The target is acetoacetyl-CoA synthetase from Entelegynae spiders, possibly a single domain of the enzyme. Its site comprised helical residues K63, Q66 to L69, A71 and I72, strand residue D7, and loop residues Y5, D38, P39, S70 and V74 to E76.

Target sequence: MLKQYGDTLSPDDIYIAIDHIKELKDYICVCQDSVCDDPRNILFVQLKKGCAFTPEVKEEIKKSIQQELSAISVPEVIMEVPGIPRNINNKRMESLVKKIVMTNAIPEVTNIRNPDCLKYFCDIPEIVNYK

Starting design: NKKIKKKKKKDIKKAEKLIEKFKKGLKKLEKSADKKDVKNFKKQLKIFEKDIKKVKKKGFTKKALRIVKLSLDFLKDLLKELEKKVKKQ

The predicted pose of the binder on its target:
Amino acid sequence: MLKQYGDTLSPDDIYIAIDHIKELKDYICVCQDSVCDDPRNILFVQLKKGCAFTPEVKEEIKKSIQQELSAISVPEVIMEVPGIPRNINNKRMESLVKKIVMTNAIPEVTNIRNPDCLKYFCDIPEIVNYK
Amino acid sequence: NKKIKKKKKKDIKKAEKLIEKFKKGLKKLEKSADKKDVKNFKKQLKIFEKDIKKVKKKGFTKKALRIVKLSLDFLKDLLKELEKKVKKQ
Repeated sequence: MLKQYGDTLSPDDIYIAIDHIKELKDYICVCQDSVCDDPRNILFVQLKKGCAFTPEVKEEIKKSIQQELSAISVPEVIMEVPGIPRNINNKRMESLVKKIVMTNAIPEVTNIRNPDCLKYFCDIPEIVNYK
Repeated sequence: NKKIKKKKKKDIKKAEKLIEKFKKGLKKLEKSADKKDVKNFKKQLKIFEKDIKKVKKKGFTKKALRIVKLSLDFLKDLLKELEKKVKKQ
């Protein structure tokens, strides 16, 4: 459930748009709500081993989303994380990541494959300071 | 504030004028350029026109200016690539 200038956008549309980018291992997109500013979308990306999150990779992500969707759909924040939380059915856990983004705290969670990655979504200055 | 809102409205009008320049630029290249690239550029112009309508309807915010800038930069890059391919022929 992403916000797109008053409309909604499925995270899956973002994932399909960037699926061809070979530097990316995995990704998850969530909406960060704000009291003072507009809601914004945050795309977290995990890179494959040996790949770096360069400006060129970031630009390729933006252009891929613009090409397949529109400028409105380009996440306002695109940042690297070491891992993307997935449940035991190998589904991305968007609601969990959104809750961590909104509260800066890890809730109690079950049925997660990779719980150690959750800490990487906490204490991110750009996210915590967006009020 | 009235000054900030007036500046944002002026920027939207500039973007609308640029759409017409992009259409003229495409028309000059249309018969020489690859048909898939022309179709894609026309598609991207239509998306930009739709997005501008949303911006005008929903209001003039920081997000609106960001959307306009991203769209213009994308269209400029696409047109440059079309021009480059035509010159290579």

This 89-residue minibinder met the site with its second and third helices and the loop between them. All structures and binding effects here are a model's predictions, presumably reasonable but never measured. Each step was made on the best design so far, called the reference.

The first step, S71A in the binder's third helix, was expected to give a stronger binder. Both serine and alanine only grazed target Q66 and A71, but binder K54 now reached target I72, and binder I67 reached target A71. Alanine favors helices and may have helped these neighbors settle. This became the reference.

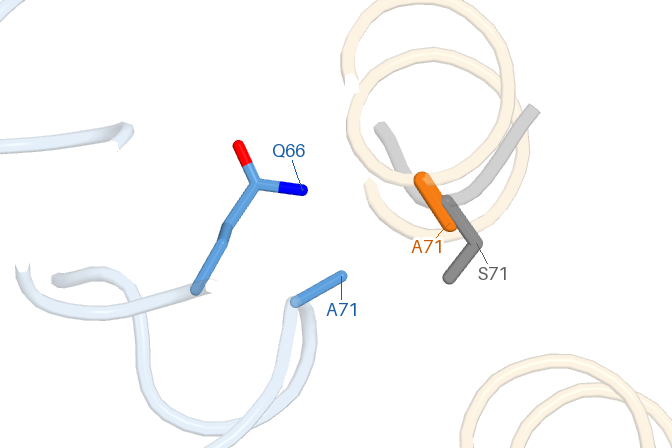
S71A beside target Q66 and A71, with the old side chain gray, the new one orange and target residues blue. In every panel, a dashed line is a polar contact in that particular model; some don't hold up in repeat predictions, and the text doesn't count them.

With K54E, in the second helix, the design was much less likely to bind, by the model. The lysine had formed a salt bridge with target D7. Glutamate still touched target I72 but put a negative charge beside D7, probably turning attraction into repulsion.

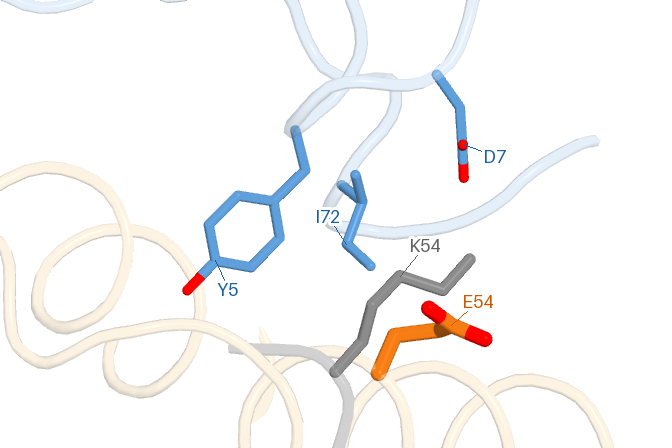
K54E with target Y5, D7 and I72.

Combining K58E in the loop with L70I in the third helix gave what was expected to be a far weaker binder. Position 58 stayed against target Y5. Isoleucine kept leucine's contact with target V74 and added A71, but the backbone hydrogen bond from position 70 to target Q66 disappeared. Either the charge reversal or isoleucine's branching near the backbone could have been responsible.

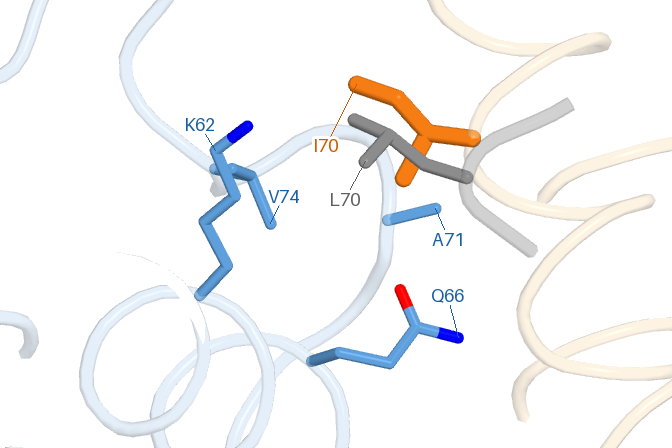
L70I with target K62, Q66, A71 and V74.

Next came A64D with L70I, and the model rated binding far less likely. It could no longer place the binder reliably. The backbone of binder A64 had hydrogen-bonded to target Y5, and a charged side chain may fit poorly so close in, though L70I confounded that reading.

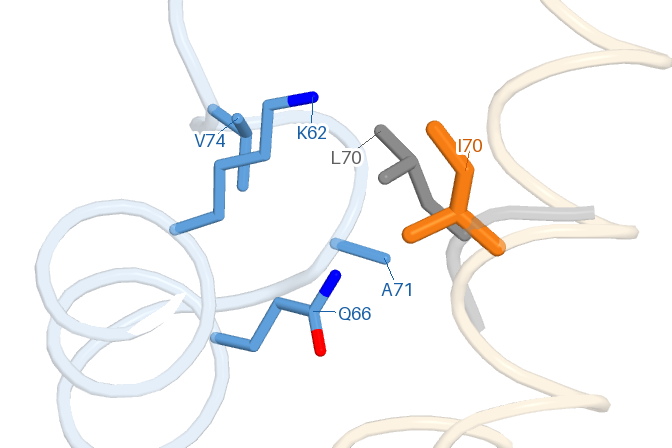
L70I, from the pair with A64D, near target K62, Q66, A71 and V74.

D51L, in the second helix, was expected to weaken binding greatly. The aspartate had rested against target I72, seemingly a good neighbor for leucine, yet no dependable arrangement of the complex emerged. That contact alone did not explain the result.

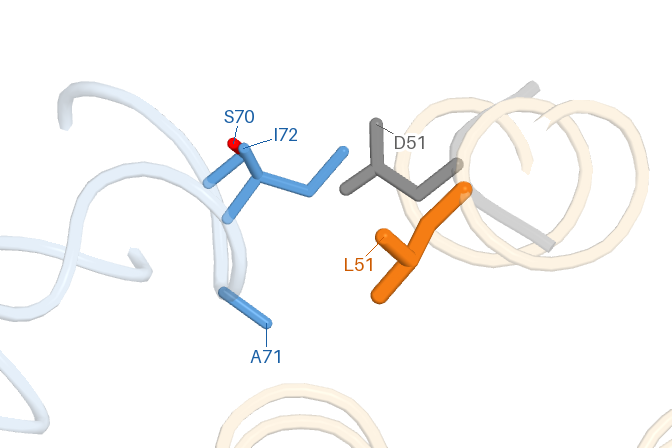
D51L laid onto the earlier design's pose, with target S70, A71 and I72.

The pair D51W and I67V also made a much weaker binder, by prediction. Tryptophan touched target Y5 and I72, while the shorter valine gave up isoleucine's hold on target Y5, A71 and I72. Binder T61 gained a hydrogen bond to target D38, but binder N40 and Q44 lost theirs to target Q67. Added bulk in one place and less in another may have shifted the binder.

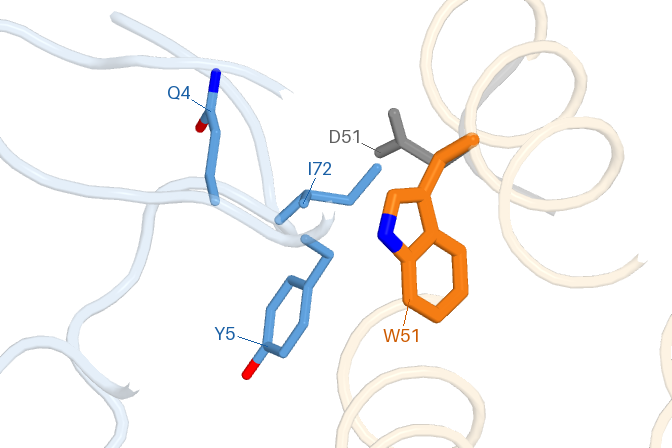
D51W with target Q4, Y5 and I72, the old binder laid onto the new pose.

When D51E was joined by A71M, the design became much less likely to bind, by the model. Its position on the target was uncertain. Both substitutions lengthened side chains, one facing target I72 and the other near target Q66 and A71, so crowding at either was plausible.

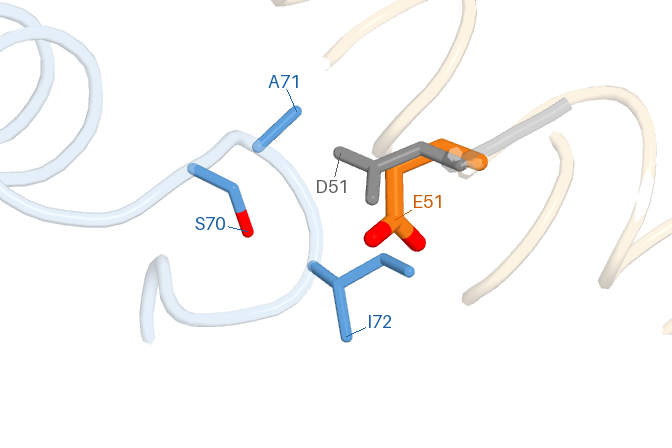
D51E laid onto the earlier design's pose, with target S70, A71 and I72.

K54Y was expected to produce a far weaker binder. Tyrosine lay against target Y5 and I72 and hydrogen-bonded to the backbone of target Q4 and Y5, but the salt bridge to D7 was gone, as was binder D77's to target K63. Together with K54E, this suggested that the positive charge at 54 mattered more than extra contact.

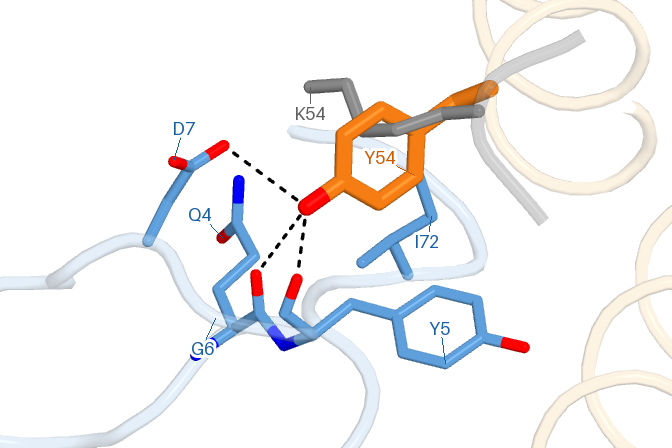
K54Y with target Q4, Y5, G6, D7 and I72.

A64E, near the start of the third helix, sharply lowered the modelled likelihood of binding. The complex had no well-defined geometry. This time the substitution stood alone, pointing to a lack of room, or intolerance of charge, where the binder's backbone approached target Y5.

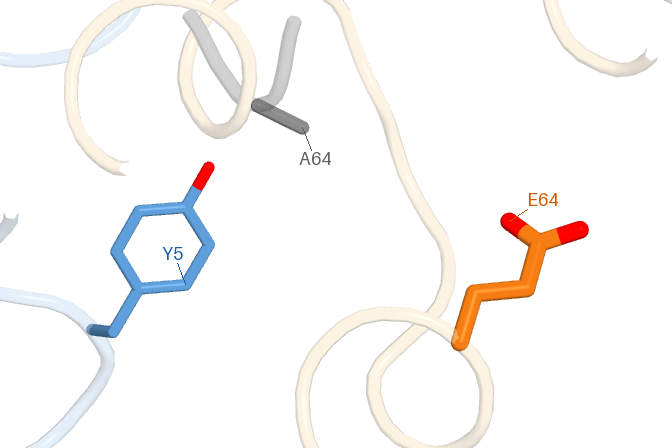
A64E laid onto the earlier design's pose, with target Y5.

R66F with F74Y, both in the third helix, was expected to give a weaker binder. Arginine had supplied a salt bridge to target E76 and a hydrogen bond to the backbone of target V74, whereas phenylalanine merely leaned on E76. Tyrosine kept the ring's contacts with target K63, Q66 and Q67 and added a hydrogen bond to Q67, which apparently did not compensate.

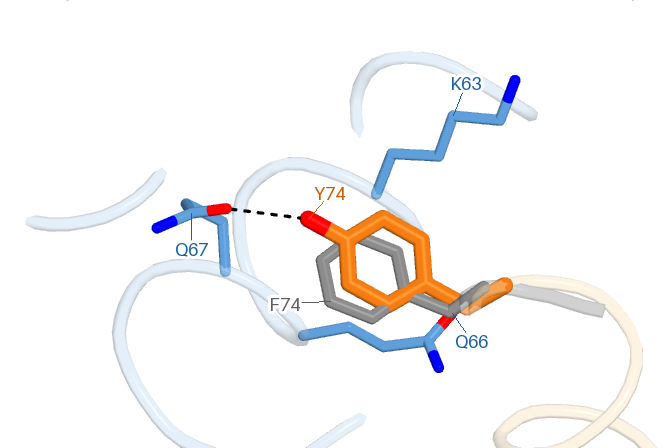
F74Y, from the pair with R66F, against target K63, Q66 and Q67.

After K63I and F74T in the binder, binding was far less likely, by the model. No trustworthy pose remained. The lysine had touched target Y5, bonded to the backbone of target P39 and paired with target E76. Isoleucine could make neither polar interaction, and threonine removed the ring at 74, so either loss might have sufficed.

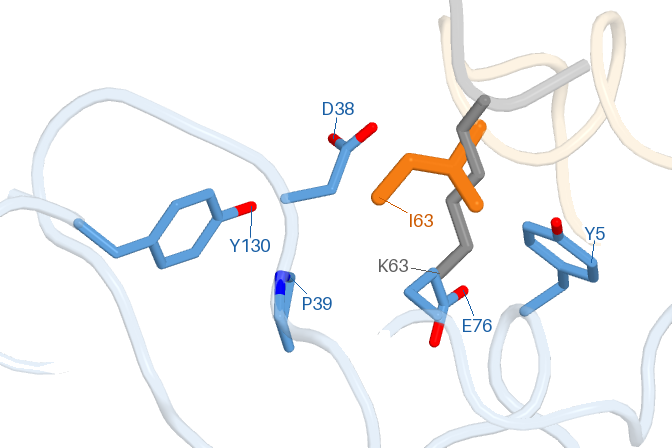
Binder K63I with target Y5, D38, P39, E76 and Y130.

On its own, F74Y was expected to yield a much weaker binder. The ring now touched only target Q66, having left K63 and Q67, and binder N40 lost its hydrogen bond to Q67. The added hydroxyl may have been awkward to accommodate, but the contacts did not explain why tyrosine sat better alongside R66F.

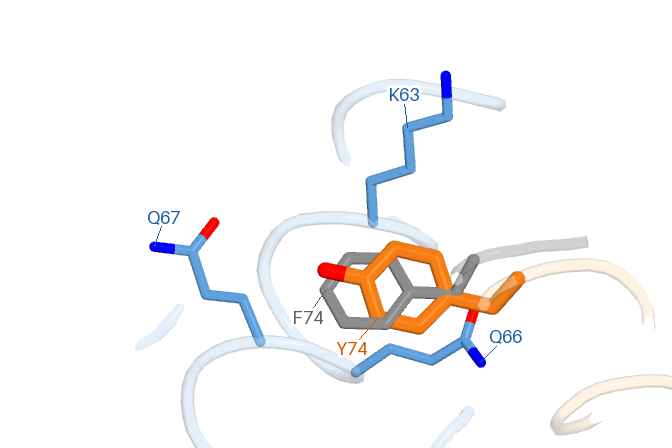
F74Y alone, with target K63, Q66 and Q67.

A64I together with F74Y left the design much less likely to bind, by the model. The binder could not be positioned with any certainty. Every larger residue tried at 64 had now coincided with this behavior, consistent with tight space beside target Y5, although F74Y was costly by itself.

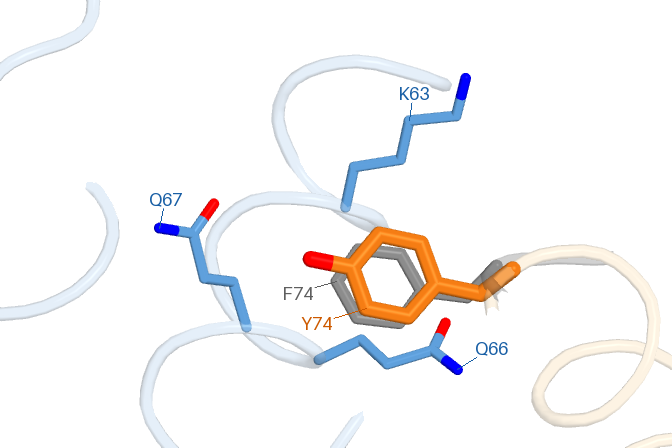
F74Y, from the pair with A64I, near target K63, Q66 and Q67.

N40F in the second helix and D77F in the third were together expected to make a stronger binder. F40 lay against target Q67, replacing asparagine's hydrogen bond, while F77 only brushed target K63, where aspartate had formed a salt bridge. Binder Q44 gained contact with Q67, and binder D51 bonded to the backbone of target A71. Covering the glutamine with a ring may have been worth more than exposed polar bonds, but neither substitution was tested alone. This became the reference.

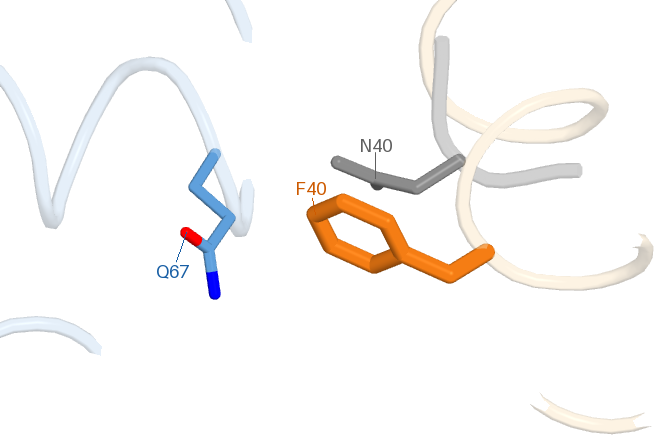
N40F against target Q67.

On this background, R66F with F74Y was expected to be a weaker binder than the reference. F66 touched target P75 and E76 but lacked arginine's polar bonds. Y74 again hydrogen-bonded to target Q67, while binder L70 lost its backbone bond to target Q66. The lost polar interactions probably outweighed the gain.

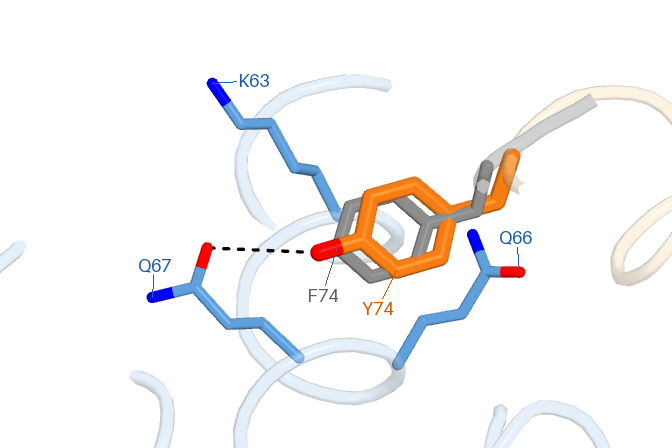
F74Y, with R66F on the new reference, beside target K63, Q66 and Q67.

K54Y plus F74Y made binding less likely, by the model. Y54 touched target Y5 and I72 without pairing with D7, and binder V55 and K58 came away from Y5. These losses apparently outweighed Y74's hydrogen bond to target Q67 and a new salt bridge from binder K43 to target E68.

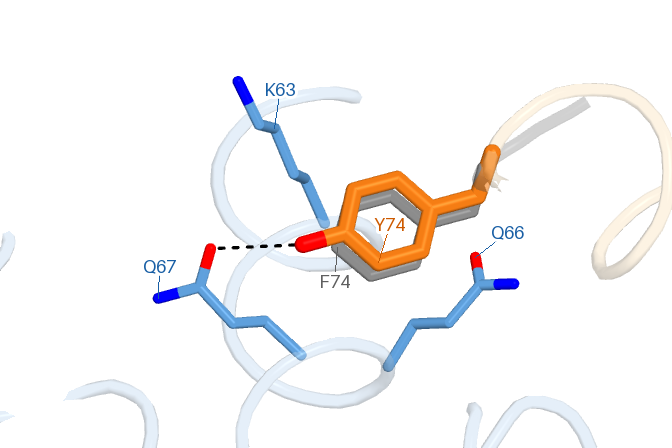
F74Y, from the pair with K54Y, against target K63, Q66 and Q67.

The best design overall carried S71A, N40F and D77F. It was expected to be a much stronger binder than the start, and its interface was predicted with confidence.

Final design: NKKIKKKKKKDIKKAEKLIEKFKKGLKKLEKSADKKDVKFFKKQLKIFEKDIKKVKKKGFTKKALRIVKLALDFLKFLLKELEKKVKKQ

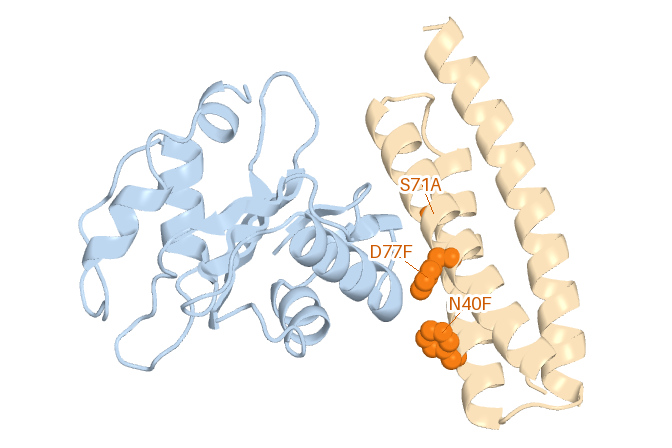
The final complex, target pale blue and binder pale orange, with side chains that differ from the start as orange spheres.

For this target, the predictions favored a nonpolar center flanked by matched charges. Binder I67 covered target Y5, A71 and I72, binder L70 covered target V74, and binder F74 lay across target K63, Q66 and Q67. Binder F40 and Q44 also held Q67, with F40 favored in company with F77. Lysine at binder 54 suited target D7, and lysine at 63 and arginine at 66 suited target E76 and nearby backbone, though those two were replaced only in pairs. The model also preferred alanine at binder 64 and 71, and aspartate at 51. Its predictions argued against enlarging 64 or 51, removing those positive charges, or putting tyrosine at 74, even where a substitution added a hydrogen bond.